# A nanobody interface on bacterial holo-[acyl-carrier-protein] synthase

The binder covered a largely helical surface of bacterial holo-[acyl-carrier-protein] synthase, where charged and polar side chains lay among hydrophobic ones and short loops joined the helices. All structures and outcomes described here were predicted by a structural model and have not been verified by measurement.

Target sequence: MIYGTGVDIIEIKRIQNSLTKFSPRFEEKVFTDNEIRYCQSQADPVKHFAARFAVKEAVSKSLGTGISKEVGLKDIEVVNQDSGKPLVVMNGQGKKLFEKLNLKCIHISISHDKHYAIAQAIAEQ

Starting nanobody sequence: EVQLVESGGRLVRTGGSLRLSCAASGFTSSIYLVGWFRQAPGKEREVVAAIYWKSGDTWHADSVKGRFTISRDNAKNTVYLQMNSLKPEDTAVYYCAAQLRYTGRSPSEIYWGQGTQVTVSS

Predicted starting complex, target first:
Amino acid sequence: MIYGTGVDIIEIKRIQNSLTKFSPRFEEKVFTDNEIRYCQSQADPVKHFAARFAVKEAVSKSLGTGISKEVGLKDIEVVNQDSGKPLVVMNGQGKKLFEKLNLKCIHISISHDKHYAIAQAIAEQ
Amino acid sequence: EVQLVESGGRLVRTGGSLRLSCAASGFTSSIYLVGWFRQAPGKEREVVAAIYWKSGDTWHADSVKGRFTISRDNAKNTVYLQMNSLKPEDTAVYYCAAQLRYTGRSPSEIYWGQGTQVTVSS
């Protein structure tokens, strides 16, 4: 059963602008340590950061909360399988909400071009 | 540790051109991103351009697009800011900053130069 859905589109330039401010450290507020190491290792780090940001927004919408005290940006972690397929892992307060709602999993799909990243999330109960 | 030394700031006339240099030394292999910032009197410091150390991809603030170009000479560990069509509002102290790759420490290490003055006269 579908509990909720969410979609988000982000202009990659806006993420690039945030990454270049140097203070406060945008990436350290938004992304987990694993996510930062993965993205910074990629040939085009900004695109990977933008995709993860879109996922976090889409997932929060699929839960009906948006980013909130119940689910923060770092609670929604994107992890890549060896195949490169992205999965969502819920941590912290976000994990508590996931369990409270009796969710089975959160499915995601990501697409991007030169200028935009888009993510879709489906919370399955 | 990374050390950054800016140079090339001076007085120029409106419409003129100037190139700033930022020489990096020390543990430069750890650099992830280098940015040029500026601070005008009484204003907050703002980023004007940045370059990703590994990819060479660049970013420029809207206020300087088409006029300023950031570039890098890998052989010299030097980052440049080419400034064309200068305006009086470009008058500021220009700073180079390097952000190191994330190592698990929070916040990530950021190193700043001491700045170089650019003055654009009418």

Residues were numbered sequentially along each chain, without an antibody numbering scheme. Each trial applied a pair of edits to the incumbent, the best binder up to that point. The nanobody met the target through its three binding loops, CDR1 to CDR3, and part of its framework.

## CDR2 and the neighbouring loops

Trial 1 combined Tyr52Ile and Trp59Leu in CDR2. Tyr52 had rested against target Val46, while Trp59 had covered target Gln16, Asn17 and Thr20 and hydrogen-bonded to that asparagine. With these edits, the predicted association with the target seemed to deteriorate, and the starting design remained the incumbent. The variant could not be placed reliably on the target. Smaller aliphatic side chains may have fitted this surface less well than rings, and leucine could not supply the hydrogen bond, but neither edit was tested alone.

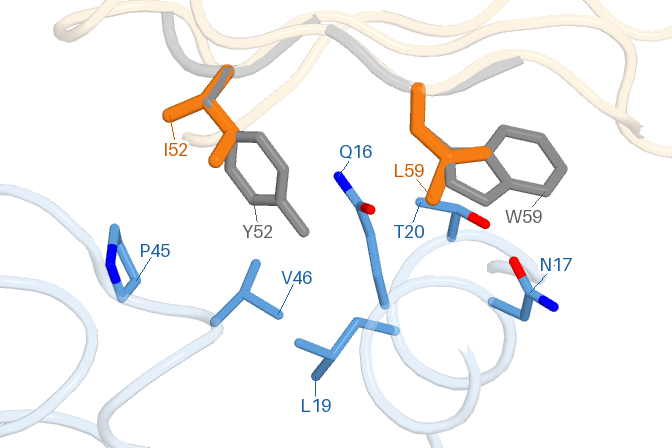
Trp59Leu and Tyr52Ile are laid onto the earlier design's pose, with old side chains in gray, new ones in orange and target residues, including Gln16, Asn17, Thr20 and Val46, in blue. Dashes in these pictures mark polar contacts in a single prediction; the description keeps to bonds found in a majority of the models.

Trial 2 paired Tyr32Trp in CDR1 with Pro107Asp in CDR3. Tyr32 had lain against target Gln40 and Pro45, and Pro107 had only grazed target Glu28. The predicted affinity was essentially flat, and the edits were not kept. Trp32 preserved the tyrosine's contacts and also reached target Phe49, while Asp107 stayed at the margin. The wider reach of the larger ring brought no evident net benefit.

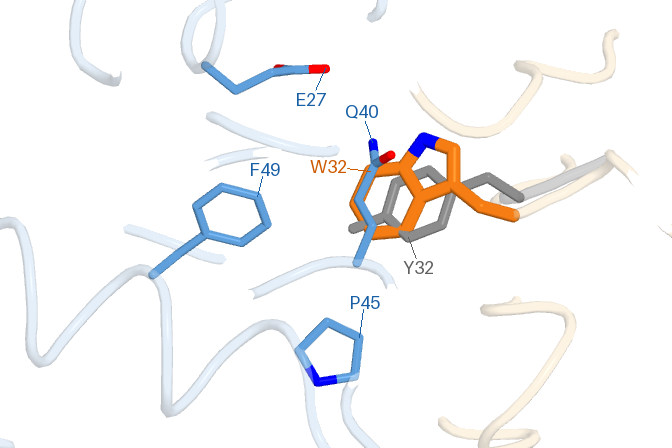
Tyr32Trp is shown with target Glu27, Gln40, Pro45 and Phe49.

Trial 3 introduced Thr58Leu in CDR2 and Ala97Leu in CDR3. Thr58 had made marginal contact with target Gln16, whereas Ala97 had sat against target Phe22. In the model, the binder appeared to bind less tightly, and the incumbent stood. No dependable binding geometry emerged. Because binder Leu33, Phe37, Gln99 and Ile110 also surrounded that phenylalanine, Leu97 may have crowded an occupied space, although Thr58Leu could have contributed.

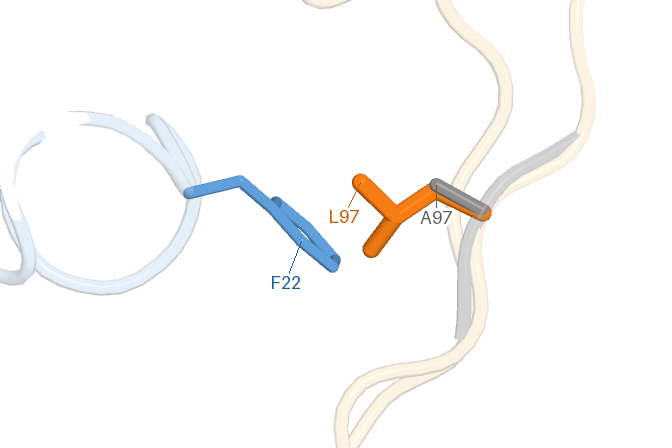
Ala97Leu is overlaid on the earlier design's pose beside target Phe22.

Trial 4 combined Thr58His with Arg101Ser in CDR3. The old residues had only brushed target Gln16 and Gln40, respectively. The modelled association seemed to weaken, and both edits were dropped. The variant's position on the target was uncertain, and such faint earlier contacts did not explain the loss.

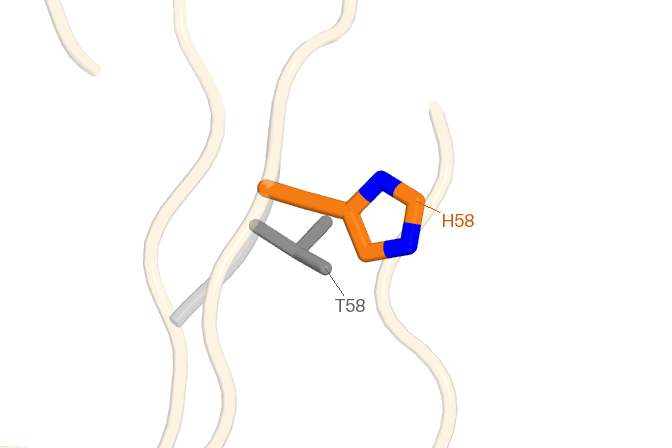
Thr58His is shown with no target residue near enough to be drawn.

## Contacts along the target's helices

Trial 5 made the edits Tyr32Leu and Ser108Gly. Tyr32 had contacted target Gln40 and Pro45, and Ser108 in CDR3 had hydrogen-bonded to target Glu28 through both backbone and side chain. The predicted affinity went up, and this variant became the incumbent. Leu32 retained only target Gln40, while binder Tyr52 picked up target Pro45. Gly108 gave up the bonds to target Glu28 and formed a backbone hydrogen bond to target Arg25. Glycine's flexibility may have let CDR3 settle more favorably, but the two edits' effects could not be separated.

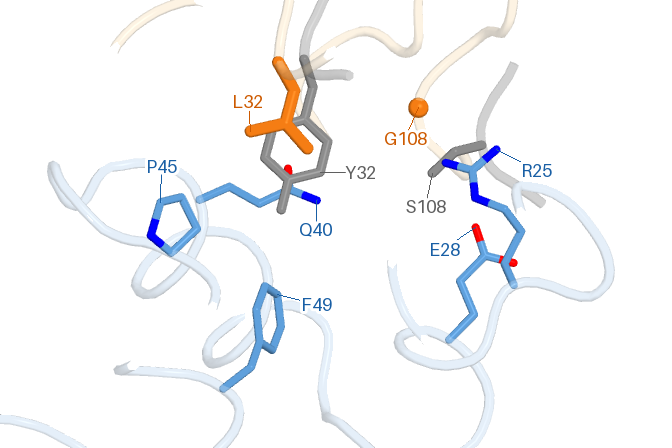
Tyr32Leu and Ser108Gly are shown with target Arg25, Glu28, Gln40, Pro45 and Phe49.

Trial 6 paired Ser55Leu with Trp59His, both in CDR2. Ser55 had skimmed target Ala43, and Trp59 had lain over target Gln16 and Thr20 with a hydrogen bond to target Asn17. The binder was predicted to bind far less tightly, so the incumbent was retained. The model gave no trustworthy placement, leaving it unclear whether the added bulk at position 55, the smaller ring at position 59 or their combination was responsible.

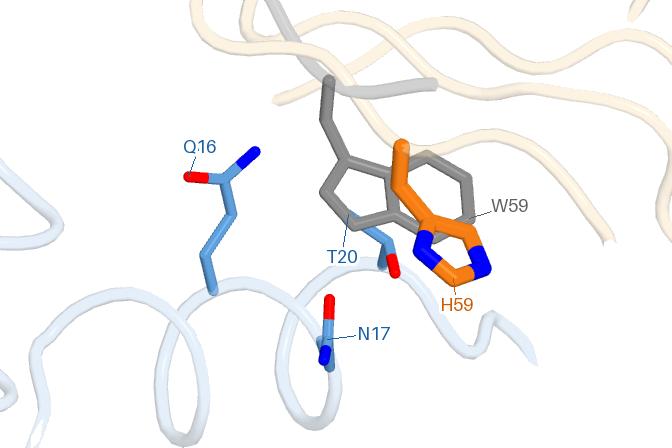
Trp59His is shown with target Gln16, Asn17 and Thr20.

Trial 7 combined Trp59Leu with Ile110Trp in CDR3. Trp59 had engaged target Gln16, Asn17 and Thr20, and Ile110 had flanked target Phe22. The computed association seemed to deteriorate sharply, and the pair was discarded. The bound arrangement could not be established. As in trial 1, Leu59 lacked both a ring and a hydrogen-bonding side chain, and Trp110 may additionally have been too large for its place beside target Phe22.

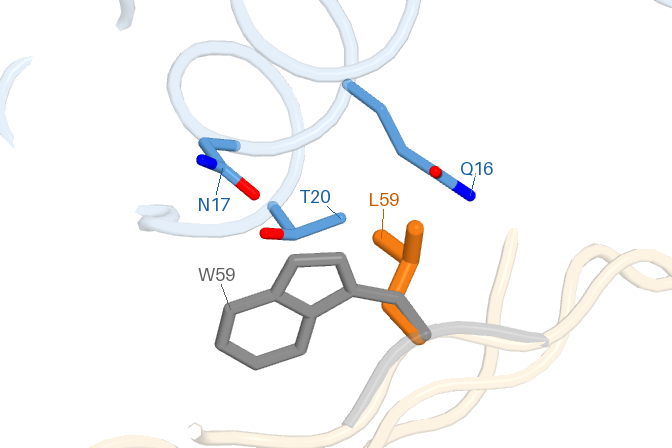
Trp59Leu is superposed on the earlier design's pose near target Gln16, Asn17 and Thr20.

Trial 8 placed Gln99His and Arg101Asn in CDR3. Gln99 had pressed against target Phe22 and hydrogen-bonded to target Glu27, while Arg101 had scarcely reached target Gln40. The expected affinity fell steeply, and the incumbent was unchanged. No reliable complex was obtained. A rigid histidine may have been unable to reproduce glutamine's combination of packing and hydrogen bonding. However, Arg101 had also been replaced in trial 4, so it may have mattered more than its contacts suggested.

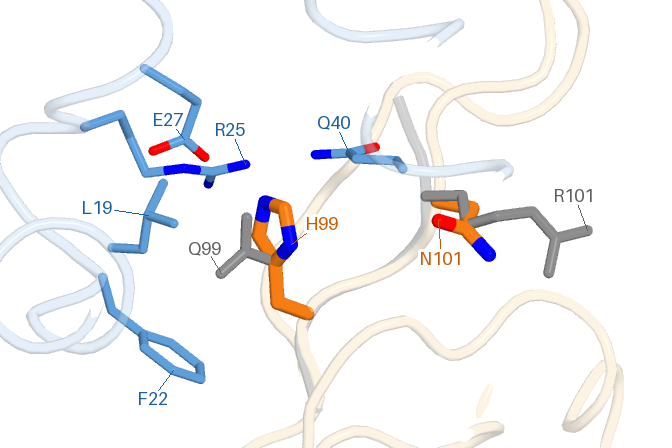
Gln99His and Arg101Asn are laid onto the earlier design's pose with target Phe22, Arg25, Glu27 and Gln40.

## The rim around target Arg37 and the CDR2 face

Trial 9 combined Lys54Arg in CDR2 with Gly104Pro in CDR3. In the incumbent, Lys54 had lightly touched target Ser41, and Gly104 had grazed target Asp33 and Arg37. The modelled binder appeared to bind more tightly, and both edits were carried forward. Arg54 hydrogen-bonded to the backbone of target Ser41, and Pro104 rested against target Arg37. Binder Tyr102 lost its packing and hydrogen bond with target Asp33 and bonded to target Glu28 instead. Arginine's longer reach, proline's added contact surface or both could have accounted for the gain.

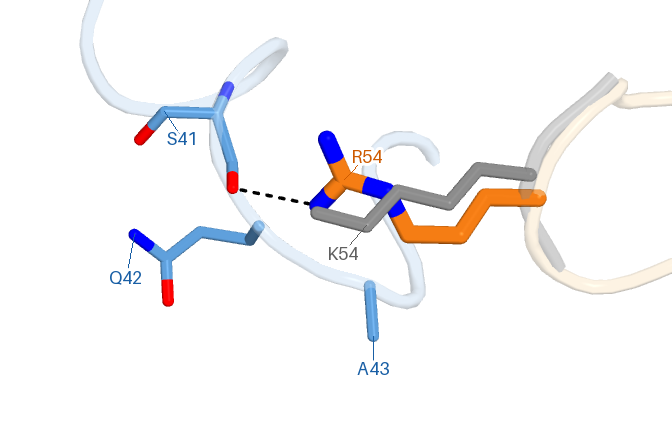
Lys54Arg is shown with target Ser41, Gln42 and Ala43.

Trial 10 introduced Tyr52Phe and Pro104Arg. Tyr52 had lain against target Pro45 and Val46, and Pro104 against target Arg37. The predicted association seemed to worsen greatly, and neither edit was kept. The variant had no well-defined position on the target. A positive charge introduced beside target Arg37 was a plausible cause, although the effect of removing the tyrosine hydroxyl was not isolated.

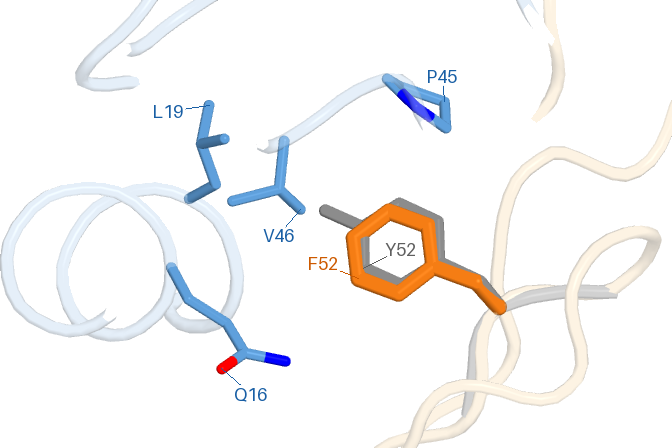
Tyr52Phe is overlaid on the earlier design's pose with target Gln16, Leu19, Pro45 and Val46.

Trial 11 paired Leu100Tyr with Pro104Arg, both in CDR3. Leu100 had made only glancing contact with target Gln40, while Pro104 had leaned on target Arg37. The computed affinity went down, and the incumbent stood. Tyr100 remained peripheral, and Arg104 sat close to the like charge of target Arg37. Binder Ala50 and Ala97 also lost contact with target Thr20 and Phe22, respectively. Repulsion between the arginines would fit both this trial and the preceding one.

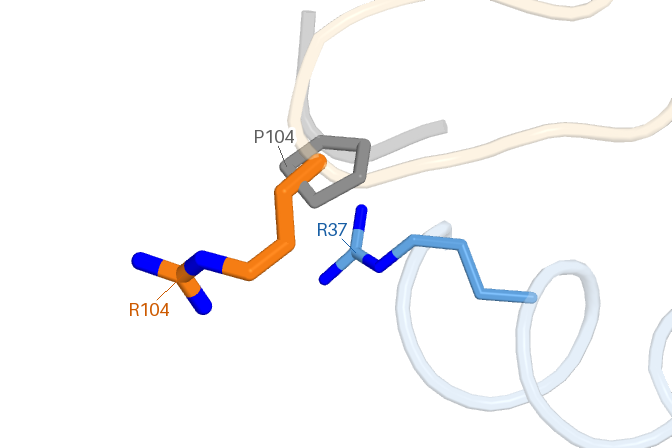
Pro104Arg is shown beside target Arg37.

Trial 12 combined Gly35Tyr in CDR1 with Tyr52Ile. Gly35 had just reached target Phe22, and Tyr52 had covered target Pro45 and Val46. In the prediction, the binder appeared to bind much less tightly, and the variant was set aside. It could not be positioned with confidence. A tyrosine in place of glycine may have obstructed the space for target Phe22, while Ile52 again removed an aromatic ring from CDR2.

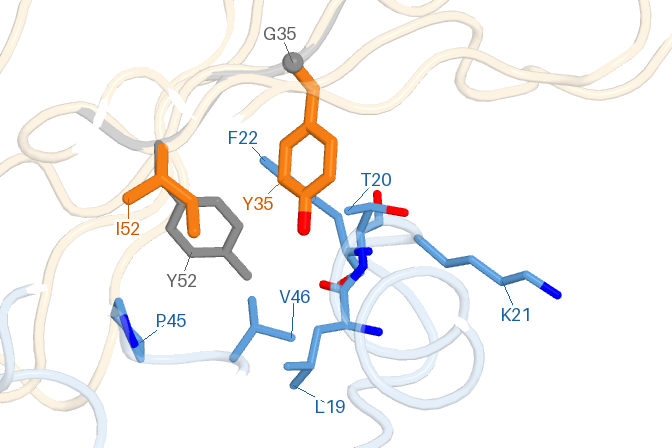
Tyr52Ile and Gly35Tyr are superposed on the earlier design's pose near target Thr20, Phe22, Pro45 and Val46.

Trial 13 made the edits Trp59His and Pro104Glu. Trp59 had covered target Gln16 and Thr20 and hydrogen-bonded to target Asn17, and Pro104 had contacted target Arg37. The modelled association seemed to improve, giving a new incumbent. His59 kept the tryptophan's contacts, including the hydrogen bond, and also packed against target Asn17. Glu104 lay against target Arg37, and binder Phe37 gained contact with target Lys21. Charge complementarity at position 104 was a reasonable explanation, although no salt bridge was seen and neither edit was isolated. The loss in trial 6 therefore probably reflected Ser55Leu or the surrounding sequence more than histidine itself.

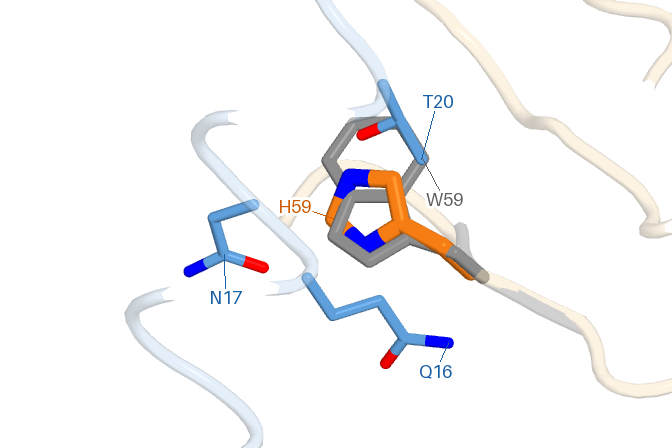
Trp59His is drawn alongside target Gln16, Asn17 and Thr20.

## Aromatic contacts and the CDR2 edge

Trial 14 paired Ser55His with Ala97Tyr. Ser55 had brushed target Ala43, and Ala97 had abutted target Phe22. The predicted affinity dropped sharply, and the incumbent was retained. No credible bound arrangement emerged. Crowding of target Phe22 would agree with trial 3, but a larger residue at binder position 55 had also accompanied the loss in trial 6, so either edit could have been responsible.

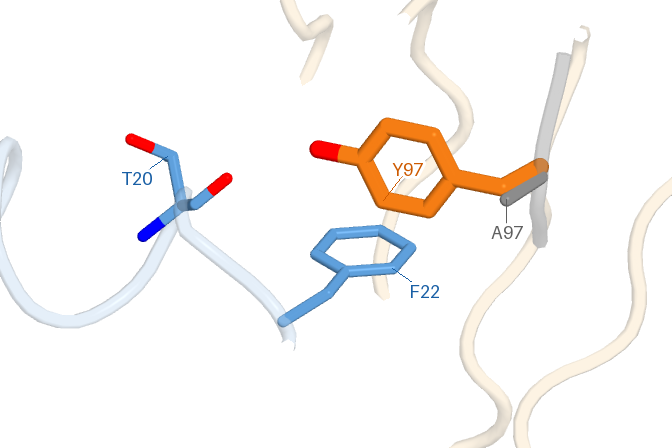
Ala97Tyr is laid onto the earlier design's pose beside target Thr20 and Phe22.

Trial 15 combined Asp57Ser in CDR2 with Tyr102Phe in CDR3. Asp57 had sat near the like charge of target Asp44. Tyr102 had packed against target Glu28, Ile36 and Gln40, with a hydrogen bond to the glutamate and a backbone hydrogen bond to the glutamine. The modelled binder appeared to bind far less tightly, and the edits were rejected. Ser57 made no stable target contact, and binder His59 lost its packing against target Asn17. Phe102 kept the packing and backbone bond and reached target Arg25, but no longer bonded to target Glu28. The missing hydroxyl may have outweighed any relief of repulsion, though Asp57Ser could have carried its own cost.

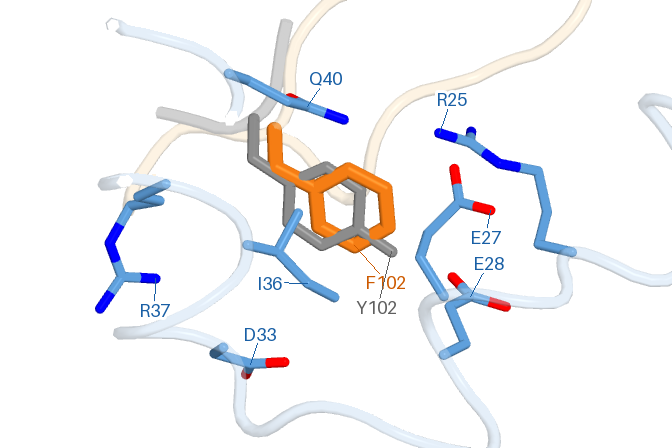
Tyr102Phe is shown among target residues including Arg25, Glu28, Ile36 and Gln40.

Trial 16 introduced Leu32Tyr and Tyr52Phe. Leu32 had contacted target Gln40, and Tyr52 had rested on target Pro45 and Val46. The predicted association seemed to strengthen, and the variant became the incumbent. Tyr32, the starting residue, again spanned target Gln40 and Pro45, while Phe52 lay against target Gln16, Thr20 and Val46. Binder Leu33 gained contact with target Thr20 and binder Tyr102 with target Arg37, whereas binder Gln99 stopped packing against target Arg25. The two edited rings may have shared the surface more effectively. This result also pointed to Pro104Arg, or the different neighbouring residues, as the likelier source of the loss in trial 10.

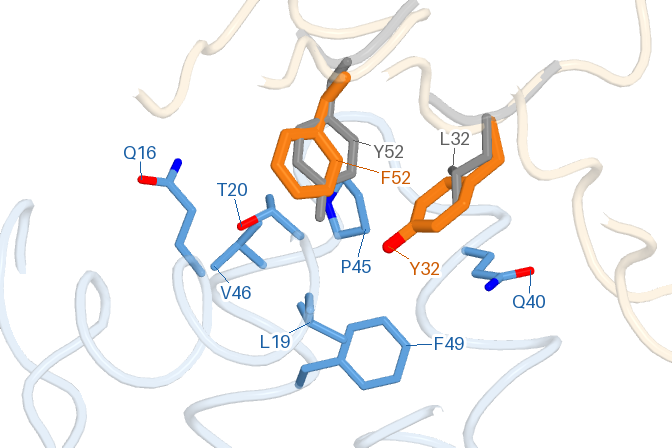
Tyr52Phe and Leu32Tyr are shown with target Gln16, Thr20, Gln40, Pro45 and Val46.

## The assembled interface

The design from trial 16 was the best overall, and its predicted binding ranked far above that of the start. Its net edits were Tyr52Phe, Lys54Arg, Trp59His, Gly104Glu and Ser108Gly.

Final nanobody sequence: EVQLVESGGRLVRTGGSLRLSCAASGFTSSIYLVGWFRQAPGKEREVVAAIFWRSGDTHHADSVKGRFTISRDNAKNTVYLQMNSLKPEDTAVYYCAAQLRYTERSPGEIYWGQGTQVTVSS

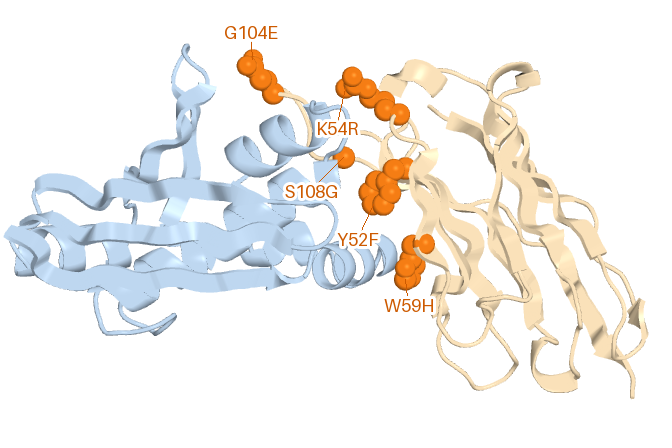
The whole final complex is shown with the target in pale blue, the binder in pale orange and the side chains that differ from the start as orange spheres.

The predictions favored a binder that enclosed target Phe22 with Leu33, Phe37, Ala97, Gln99 and Ile110. Beside this cluster, they favored rings at binder positions 52 and 59: phenylalanine at 52, together with Tyr32, and a ring at 59 able to hydrogen-bond to target Asn17. The preferred polar contacts ran from the binder's Tyr102 hydroxyl to target Glu28, from Arg54 to the backbone of target Ser41, and from Gln99 and the Gly108 backbone to target Arg25. Glutamate or proline at binder position 104 suited target Arg37.

Because all edits came in pairs, the preferences at single positions remained inferences. With that limit, the predictions argued against added bulk at binder positions 35, 55, 97 and 110, aliphatic replacements at 52 and 59, substitution of Gln99 or Arg101, removal of the Tyr102 hydroxyl, and a positive charge facing target Arg37.